Interviewer: The target is a bacterial nucleotidyltransferase domain-containing protein: MLEGKEARQHVVEALRQALPDLLAVYGFGSRVHGTATPDSDWDLAILVPGKVDPARLWDLAGDLADVLGSTVDLVDLRAASTVLQYQVITTGERWWRRDSRADLYETAILSEKTALDEARAGLIGDILREGRVYGR

The starting antibody Fv is: VH: EVQLVESGGGLVQPGGSLRLSCAASGFTFSDYSMNWVRQAPGKGLEWVSYINSEGILTYYADSVKGRFTISRDNAKNSLYLQMNSLRAEDTAVYYCARGEGFPIGFFAMDHWGQGTLVTVSS VL: DIQLTQSPSSLSASVGDRVTITCQASQDISGPINWYQQKPGKAPKLLIYDISILQTGVPSRFSGSGSGTDFTFTISSLQPEDIATYYCQQVDLSLRWTFGGGTKVEIK

The predicted pose of the binder on its target:
């Protein structure tokens, strides 16, 4: 069973060999926050320029789980929700990147999340003002 | 089959306004970011504006900022470009161009309409 | 702002020739380079995205490569239907899209 730095290095190398176009690898969740137990899942994300076949992704997660000794949840970052994308890049760790394309994708994710938050804040503010007026 | 059809081009005097439309079909419009790109007669391509799939995030080329407004109506599968304070240098064919089918798919423009001509002349 | 300089601005070649077009960025690019073909009187068509990946349905004679500031588009064996103007395009960290000036390809 691999742990810590050795587990991360194995994950990165295995994913790079399996996915020639890989741009970045991220860890997130309990394994990077120091709250993991031996039974905790490995939450991993990958960044690729194209699409990853879901069946291929599932097989890779299984292969990694065999070596890591726990379940692997392997996320295609570009296909994830904006909220999960933001969580991965702001609370997780980037274990590897190929080049600055990873930085551009992260910038785009932050821009999308900022715009979404500003739109929702406006709506929430309108609800609070209208509710206070009507609820007097 | 993916289709993008621009309309609303025409002849307009300097200082005038036009509204361009782009009707989308053959794909889930609300999943894609969209762009306007223009091409002056005999010249190269110039990016004009971007809008994300939700219609919340927009960007503009400096040459049009403050004069042009990009918008979309996902219920009508339509993209728009409101052009105000038009200048002679805005004369071009305007293309509607689809981005990538991801939340952050703004790097490439994978499908283009046929374009609509805008002529700004006295 | 990042400028893209394409070279050459035009070229003539024979059917079957290898054609190479370069696209040079004014500074290191953080984003991908994409390549478009525009045939006379037609809208642009995406051929290659993210430096080297062929769009679906694009013939394998087209290819792209490069890194940093220097990018190359190649037609391995020029065909009559490849008469067009070719454009490179990028998006940078300031989220601005830029096209190169274009390269017109003609048959001798």
């Amino acid at each position: 069973m691999l742990e810590g730095k050795e587990a991360r290095q194995h994950v990165v190398e295995a994913l790079r060999q399996a996915l020639p176009d890989l741009l970045a690898v991220y860890g997130f969740g309990s394994r990077v926050h120091g709250t993991a137990t031996p039974d905790s899942d490995w939450d991993l994300a990958i960044l690729v320029p194209g699409k990853v076949d879901p069946a291929r992704l599932w097989d890779l997660a299984g292969d990694l789980a065999d070596v890591l000794g726990s379940t692997v949840d392997l996320v295609d970052l570009r296909a994830a929700s904006t909220v999960l994308q933001y969580q991965v890049i702001t609370t997780g760790e980037r274990w590897w990147r190929r080049d600055s394309r990873a930085d551009l994708y992260e910038t785009a994710i932050l821009s999308e999340k900022t715009a979404l938050d500003e739109a929702r804040a406006g709506l929430i503010g309108d609800i609070l003002r209208e509710g206070r007026v009507y609820g007097r | 089959e993916v289709q993008l059809v621009e309309s609303g081009g025409g002849l307009v005097q300097p200082g005038g306004s036009l509204r361009l439309s782009c009707a989308a079909s053959g794909f889930t419009f609300s999943d894609y970011s969209m762009n306007w790109v223009r091409q002056a007669p005999g010249k190269g391509l110039e990016w004009v504006s971007y809008i994300n799939s939700e219609g919340i995030l927009t960007y503009y080329a400096d040459s049009v900022k403050g004069r042009f407004t990009i918008s979309r109506d996902n219920a009508k599968n339509s993209l728009y470009l409101q052009m105000n304070s038009l200048r002679a240098e805005d004369t071009a064919v305007y293309y509607c161009a689809r981005g990538e089918g991801f939340p952050i798919g703004f790097f490439a423009m994978d499908h283009w309409g046929q374009g609509t001509l805008v002529t700004v002349s006295s | 702002d990042i400028q893209l300089t394409q070279s050459p601005s035009s070229l003539s070649a024979s059917v079957g020739d290898r054609v190479t077009i370069t696209c040079q960025a004014s500074q290191d690019i953080s984003g991908p380079i994409n390549w478009y073909q525009q045939k006379p009187g037609k809208a642009p068509k995406l051929l290659i995205y993210d430096i080297s990946i062929l769009q679906t349905g694009v013939p394998s004679r087209f290819s792209g490569s490069g890194s940093g500031t220097d990018f190359t588009f190649t037609i391995s064996s020029l065909q009559p239907e490849d008469i067009a103007t070719y454009y490179c395009q990028q998006v940078d960290l300031s989220l601005r899209w830029t096209f190169g000036g274009g390269t017109k390809v003609e048959i001798k």

Where do they meet?

Designer: Mainly along the target's helical stretch from S100 to A119, plus R78 and the P49–K51 loop. All structures and binding changes here are predictions, not measurements. Antibody residues are marked VH or VL and numbered sequentially along each chain; unmarked residues are the target's.

Interviewer: How does the candidate VL D50L/I53V fare?

Designer: Predicted affinity decreases sharply. Both original residues rest against P49, and VL D50 forms a salt bridge with R101. Leucine cannot replace that charge, a plausible cause, though no reliable pose emerges.

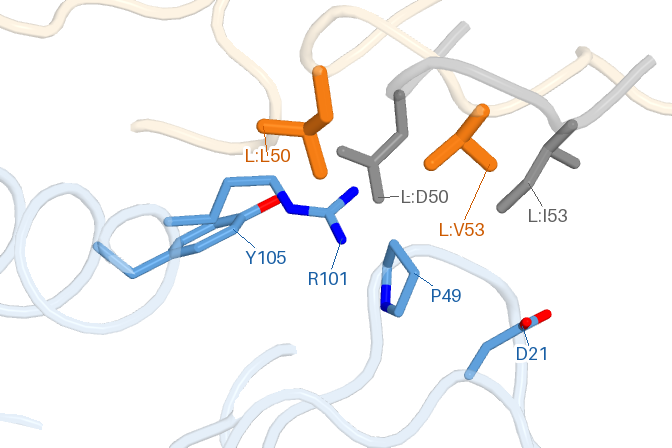
VL D50L/I53V near target P49 and R101, with old side chains gray, new ones orange and target residues blue. Only one of the repeated predictions is pictured each time, with dashes for its possible hydrogen bonds; the text follows the consensus of the predictions, so the two can differ.

Interviewer: What about VH I104Y/F107M with VL V91I?

Designer: It is inferior by the score. Originally, VH I104 touches Y105 and I109, VH F107 covers L104 and Y105, and VL V91 meets L104. Reshaping this hydrophobic patch may spoil the fit, but the new contacts are uncertain.

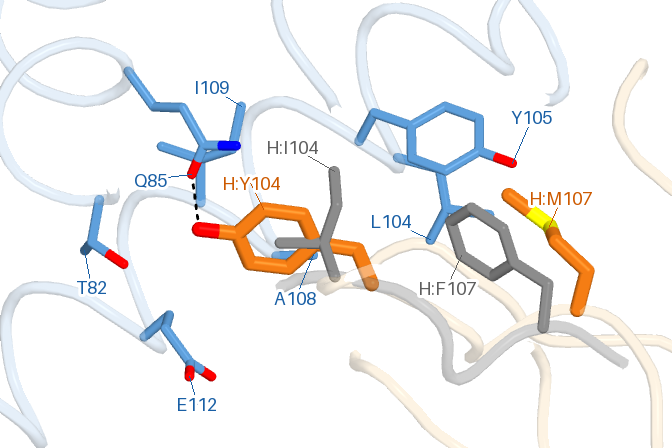
VH I104Y/F107M near target L104, Y105 and I109.

Interviewer: And VH I104V/F107Y with VL Y49F?

Designer: That is computed to be strongly unfavorable. The swaps shorten one side chain facing Y105, add a hydroxyl to another, and remove one from the framework beside P49 and G50. Without a dependable structure, none can be singled out.

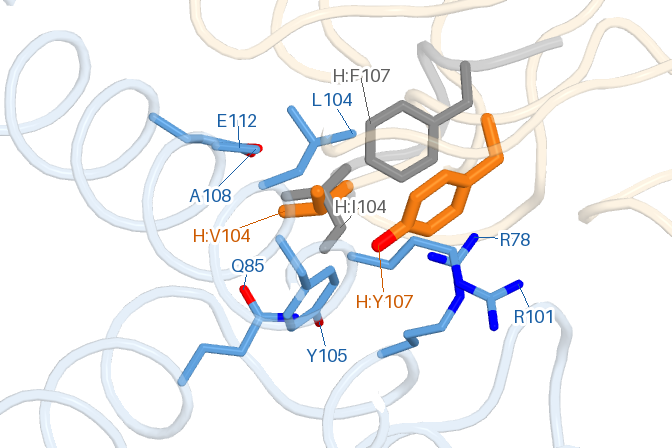
VH I104V/F107Y near target L104 and Y105.

Interviewer: Suppose VH F107L is paired with VL D50Q.

Designer: Predicted affinity falls steeply. The aromatic ring over L104 and Y105 goes, as does the charge opposite R101. Either loss could matter; the binding mode is unresolved.

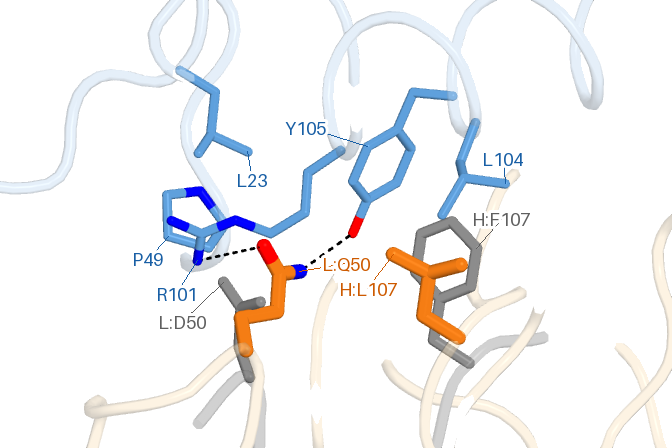
VL D50Q and VH F107L near target R101, L104 and Y105.

Interviewer: What happens with VH G105K and VL I29Y/L93R?

Designer: The candidate is inferior by the score. VH G105 grazes R78, VL I29 hydrogen-bonds to S100 through its backbone, and VL L93 lies against D103 and L104. Lysine near R78 might be repelled, but the variant cannot be placed with confidence.

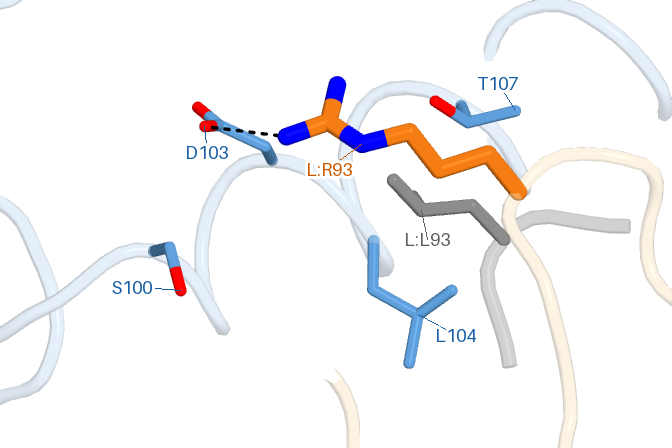
VL L93R near target D103 and L104.

Interviewer: How about VH E54Q/G105K with VL P32R?

Designer: Predicted affinity decreases greatly. Glutamine removes a negative charge near E112, but the other swaps put positive charges where the starting design skims R78 and R101. Repulsion or crowding is only a guess, as the pose is unclear.

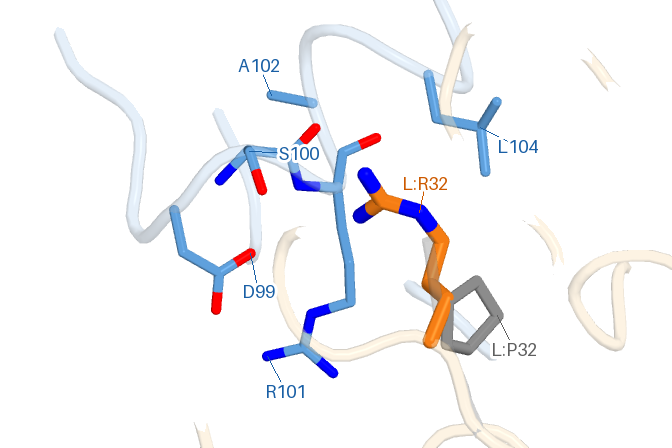
VL P32R near target R101 and L104, with the variant overlaid on the earlier design's pose.

Interviewer: What does VH I104T with VL L93F/L95F do?

Designer: Predicted affinity increases, and this replaces the start as the current lead. VH T104 trades hydrophobic contact with Y105 and I109 for a backbone hydrogen bond to R78. VL F93 stays against D103 and L104. Where VL L95 only brushed the helix, phenylalanine settles onto L104, T107 and A108. Fuller coverage probably helps, though the swaps share the credit.

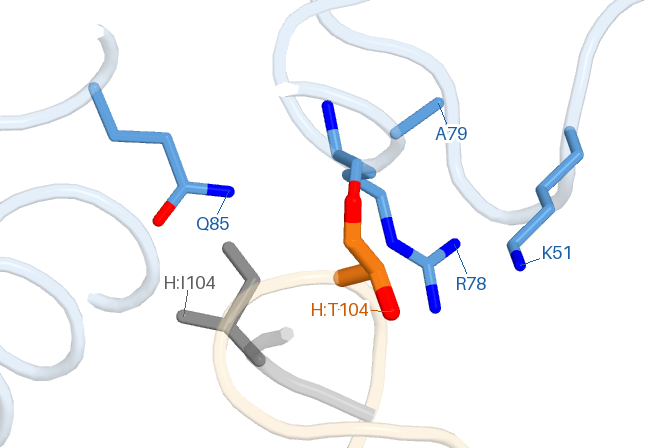
VH I104T near target R78 and A79, with the old binder overlaid on the new pose.

Interviewer: From there, VL G31F/V91I/F93Y?

Designer: By the score, it is far inferior to the current lead. VL G31 and V91 lightly touch L104, and VL F93 sits against it. Enlarging them all may overcrowd that spot, though there is no trustworthy pose to check.

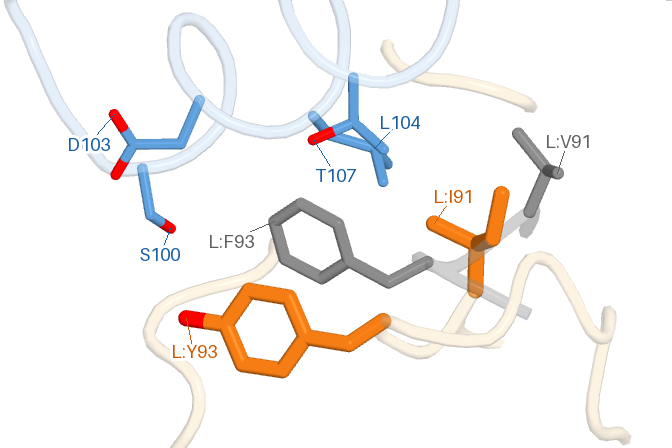
VL F93Y/V91I near target D103 and L104.

Interviewer: And VH G105F/F106L?

Designer: Predicted affinity is essentially unchanged, so the current lead stays. VH F105 reaches A108, while VH L106 gives up the old ring's hold on L104 and A108 and merely grazes P49 and R78. Gain and loss may cancel.

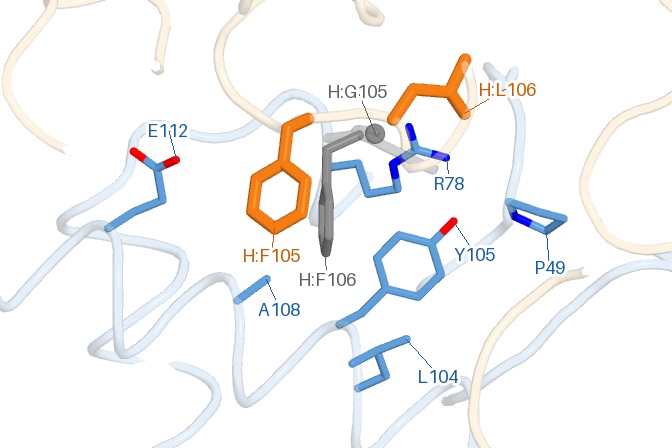
VH F106L/G105F near target P49, R78, L104 and A108.

Interviewer: What of VH F107I with VL I51D?

Designer: The pair is computed to be highly unfavorable. A branched side chain replaces the flat ring on L104 and Y105, and an acid replaces a hydrophobic residue at the edge of R101. The resulting contacts are too uncertain to assign blame.

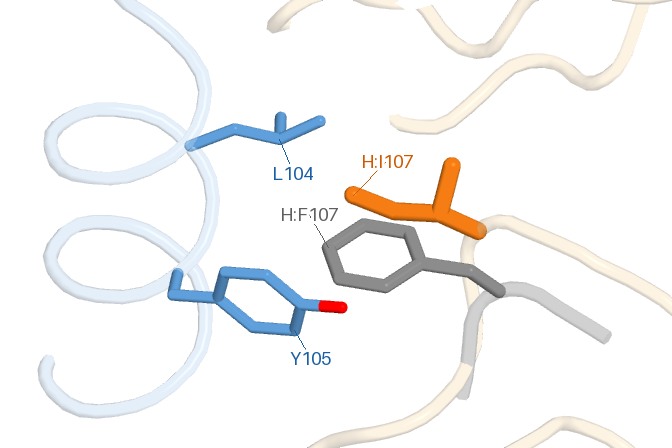
VH F107I near target L104 and Y105.

Interviewer: How does VH A108S with VL I53L compare?

Designer: It is far superior by the score and becomes the current lead. The swapped residues' own contacts explain little: VH position 108 has no stable contact either way, and VL L53 meets D21 and P49 as isoleucine did. However, VH P103 now reaches K51, and VH F106 lies against P49 with a backbone-to-backbone hydrogen bond. That suggests an indirect effect through CDR-H3.

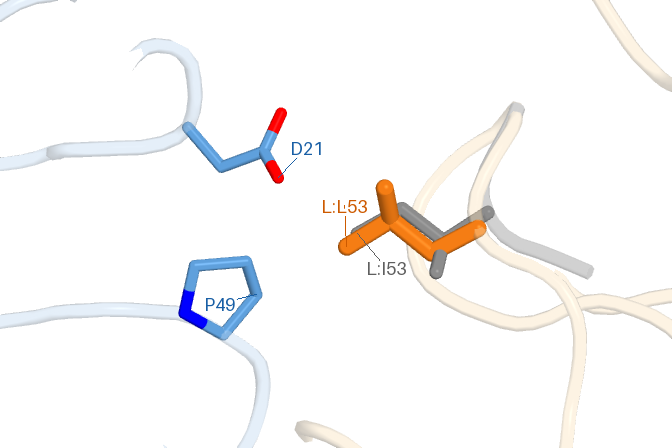
VL I53L near target D21 and P49.

Interviewer: Then VH F106I/F107R with VL D92M?

Designer: Predicted affinity drops heavily. In the current lead, VH F106 nestles among L23, P49, R101 and Y105, VH F107 covers L104, Y105 and A108, and VL D92 skims L104. Losing both rings and putting charge on a hydrophobic patch probably hurts, although no convincing pose is found.

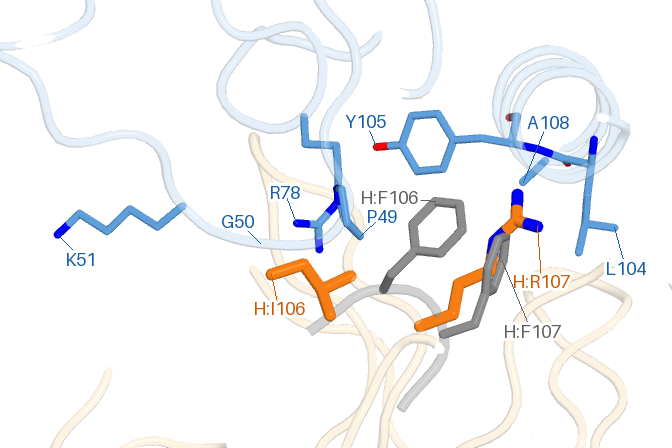
VH F107R/F106I near target P49, L104 and Y105, with the variant overlaid on the earlier design's pose.

Interviewer: What about VH S53N/E54A/P103D?

Designer: This is computed to be favorable and takes over as the current lead. VH N53 newly brushes E112, while VH position 54 remains without lasting contact. VH D103 keeps proline's contact with K51; its charge may suit the lysine, though no salt bridge appears. R78 gains hydrogen bonds from the VH G101 backbone and VH T104, which may contribute.

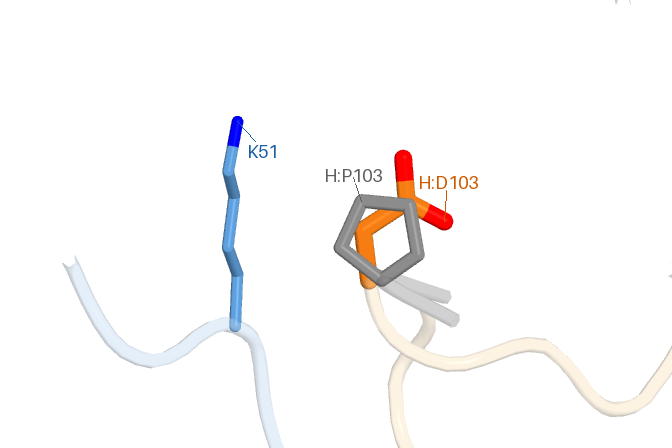
VH P103D near target K51.

Interviewer: And VH N52F/L57F?

Designer: Predicted affinity decreases, so the current lead stands. VH F52 touches A108 and S111 but loses asparagine's hydrogen bond to E112. VH F57 keeps S111 and A115 but leaves E112, and VH Y50 loses its bond there too. A new VH A54 backbone bond to E112 and VH E100 contact with Y105 apparently do not compensate.

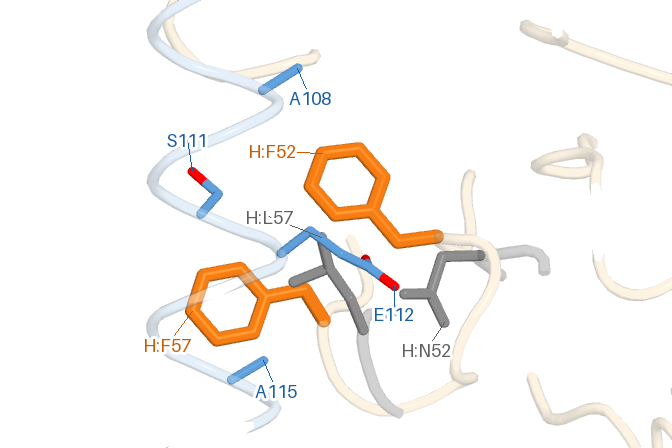
VH L57F/N52F near target S111, E112 and A115.

Interviewer: Which design is best overall?

Designer: The one carrying VH S53N/E54A/P103D/I104T/A108S and VL I53L/L93F/L95F. It is far superior to the start by the score, with a confidently modelled interface: VH: EVQLVESGGGLVQPGGSLRLSCAASGFTFSDYSMNWVRQAPGKGLEWVSYINNAGILTYYADSVKGRFTISRDNAKNSLYLQMNSLRAEDTAVYYCARGEGFDTGFFSMDHWGQGTLVTVSS VL: DIQLTQSPSSLSASVGDRVTITCQASQDISGPINWYQQKPGKAPKLLIYDISLLQTGVPSRFSGSGSGTDFTFTISSLQPEDIATYYCQQVDFSFRWTFGGGTKVEIK

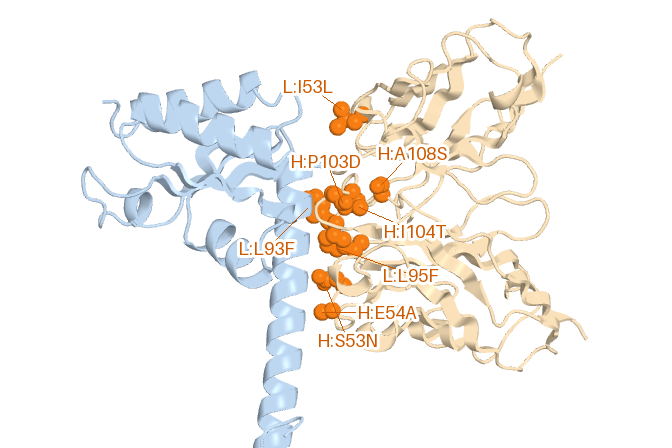
The whole final complex, with the target pale blue, the binder pale orange and side chains that differ from the start as orange spheres.

Interviewer: What does this target want from a binder?

Designer: The predictions favor phenylalanines at VH 107, VL 93 and VL 95 around L104, with VH F106 between P49 and Y105. Hydrophobic VH I56 and L57 cover the helix around A115, and VL L53 rests on P49. Charged target residues get polar partners: VL D50 for R101, VH E100, T104 and the G101 backbone for R78, and VH Y50 and N52 for E112.

They argue against replacing VH F107 or VL D50, adding positive charge near the arginines, or trading hydrogen bonds to E112 for bulk. Every candidate combines swaps, so these are patterns rather than isolated effects.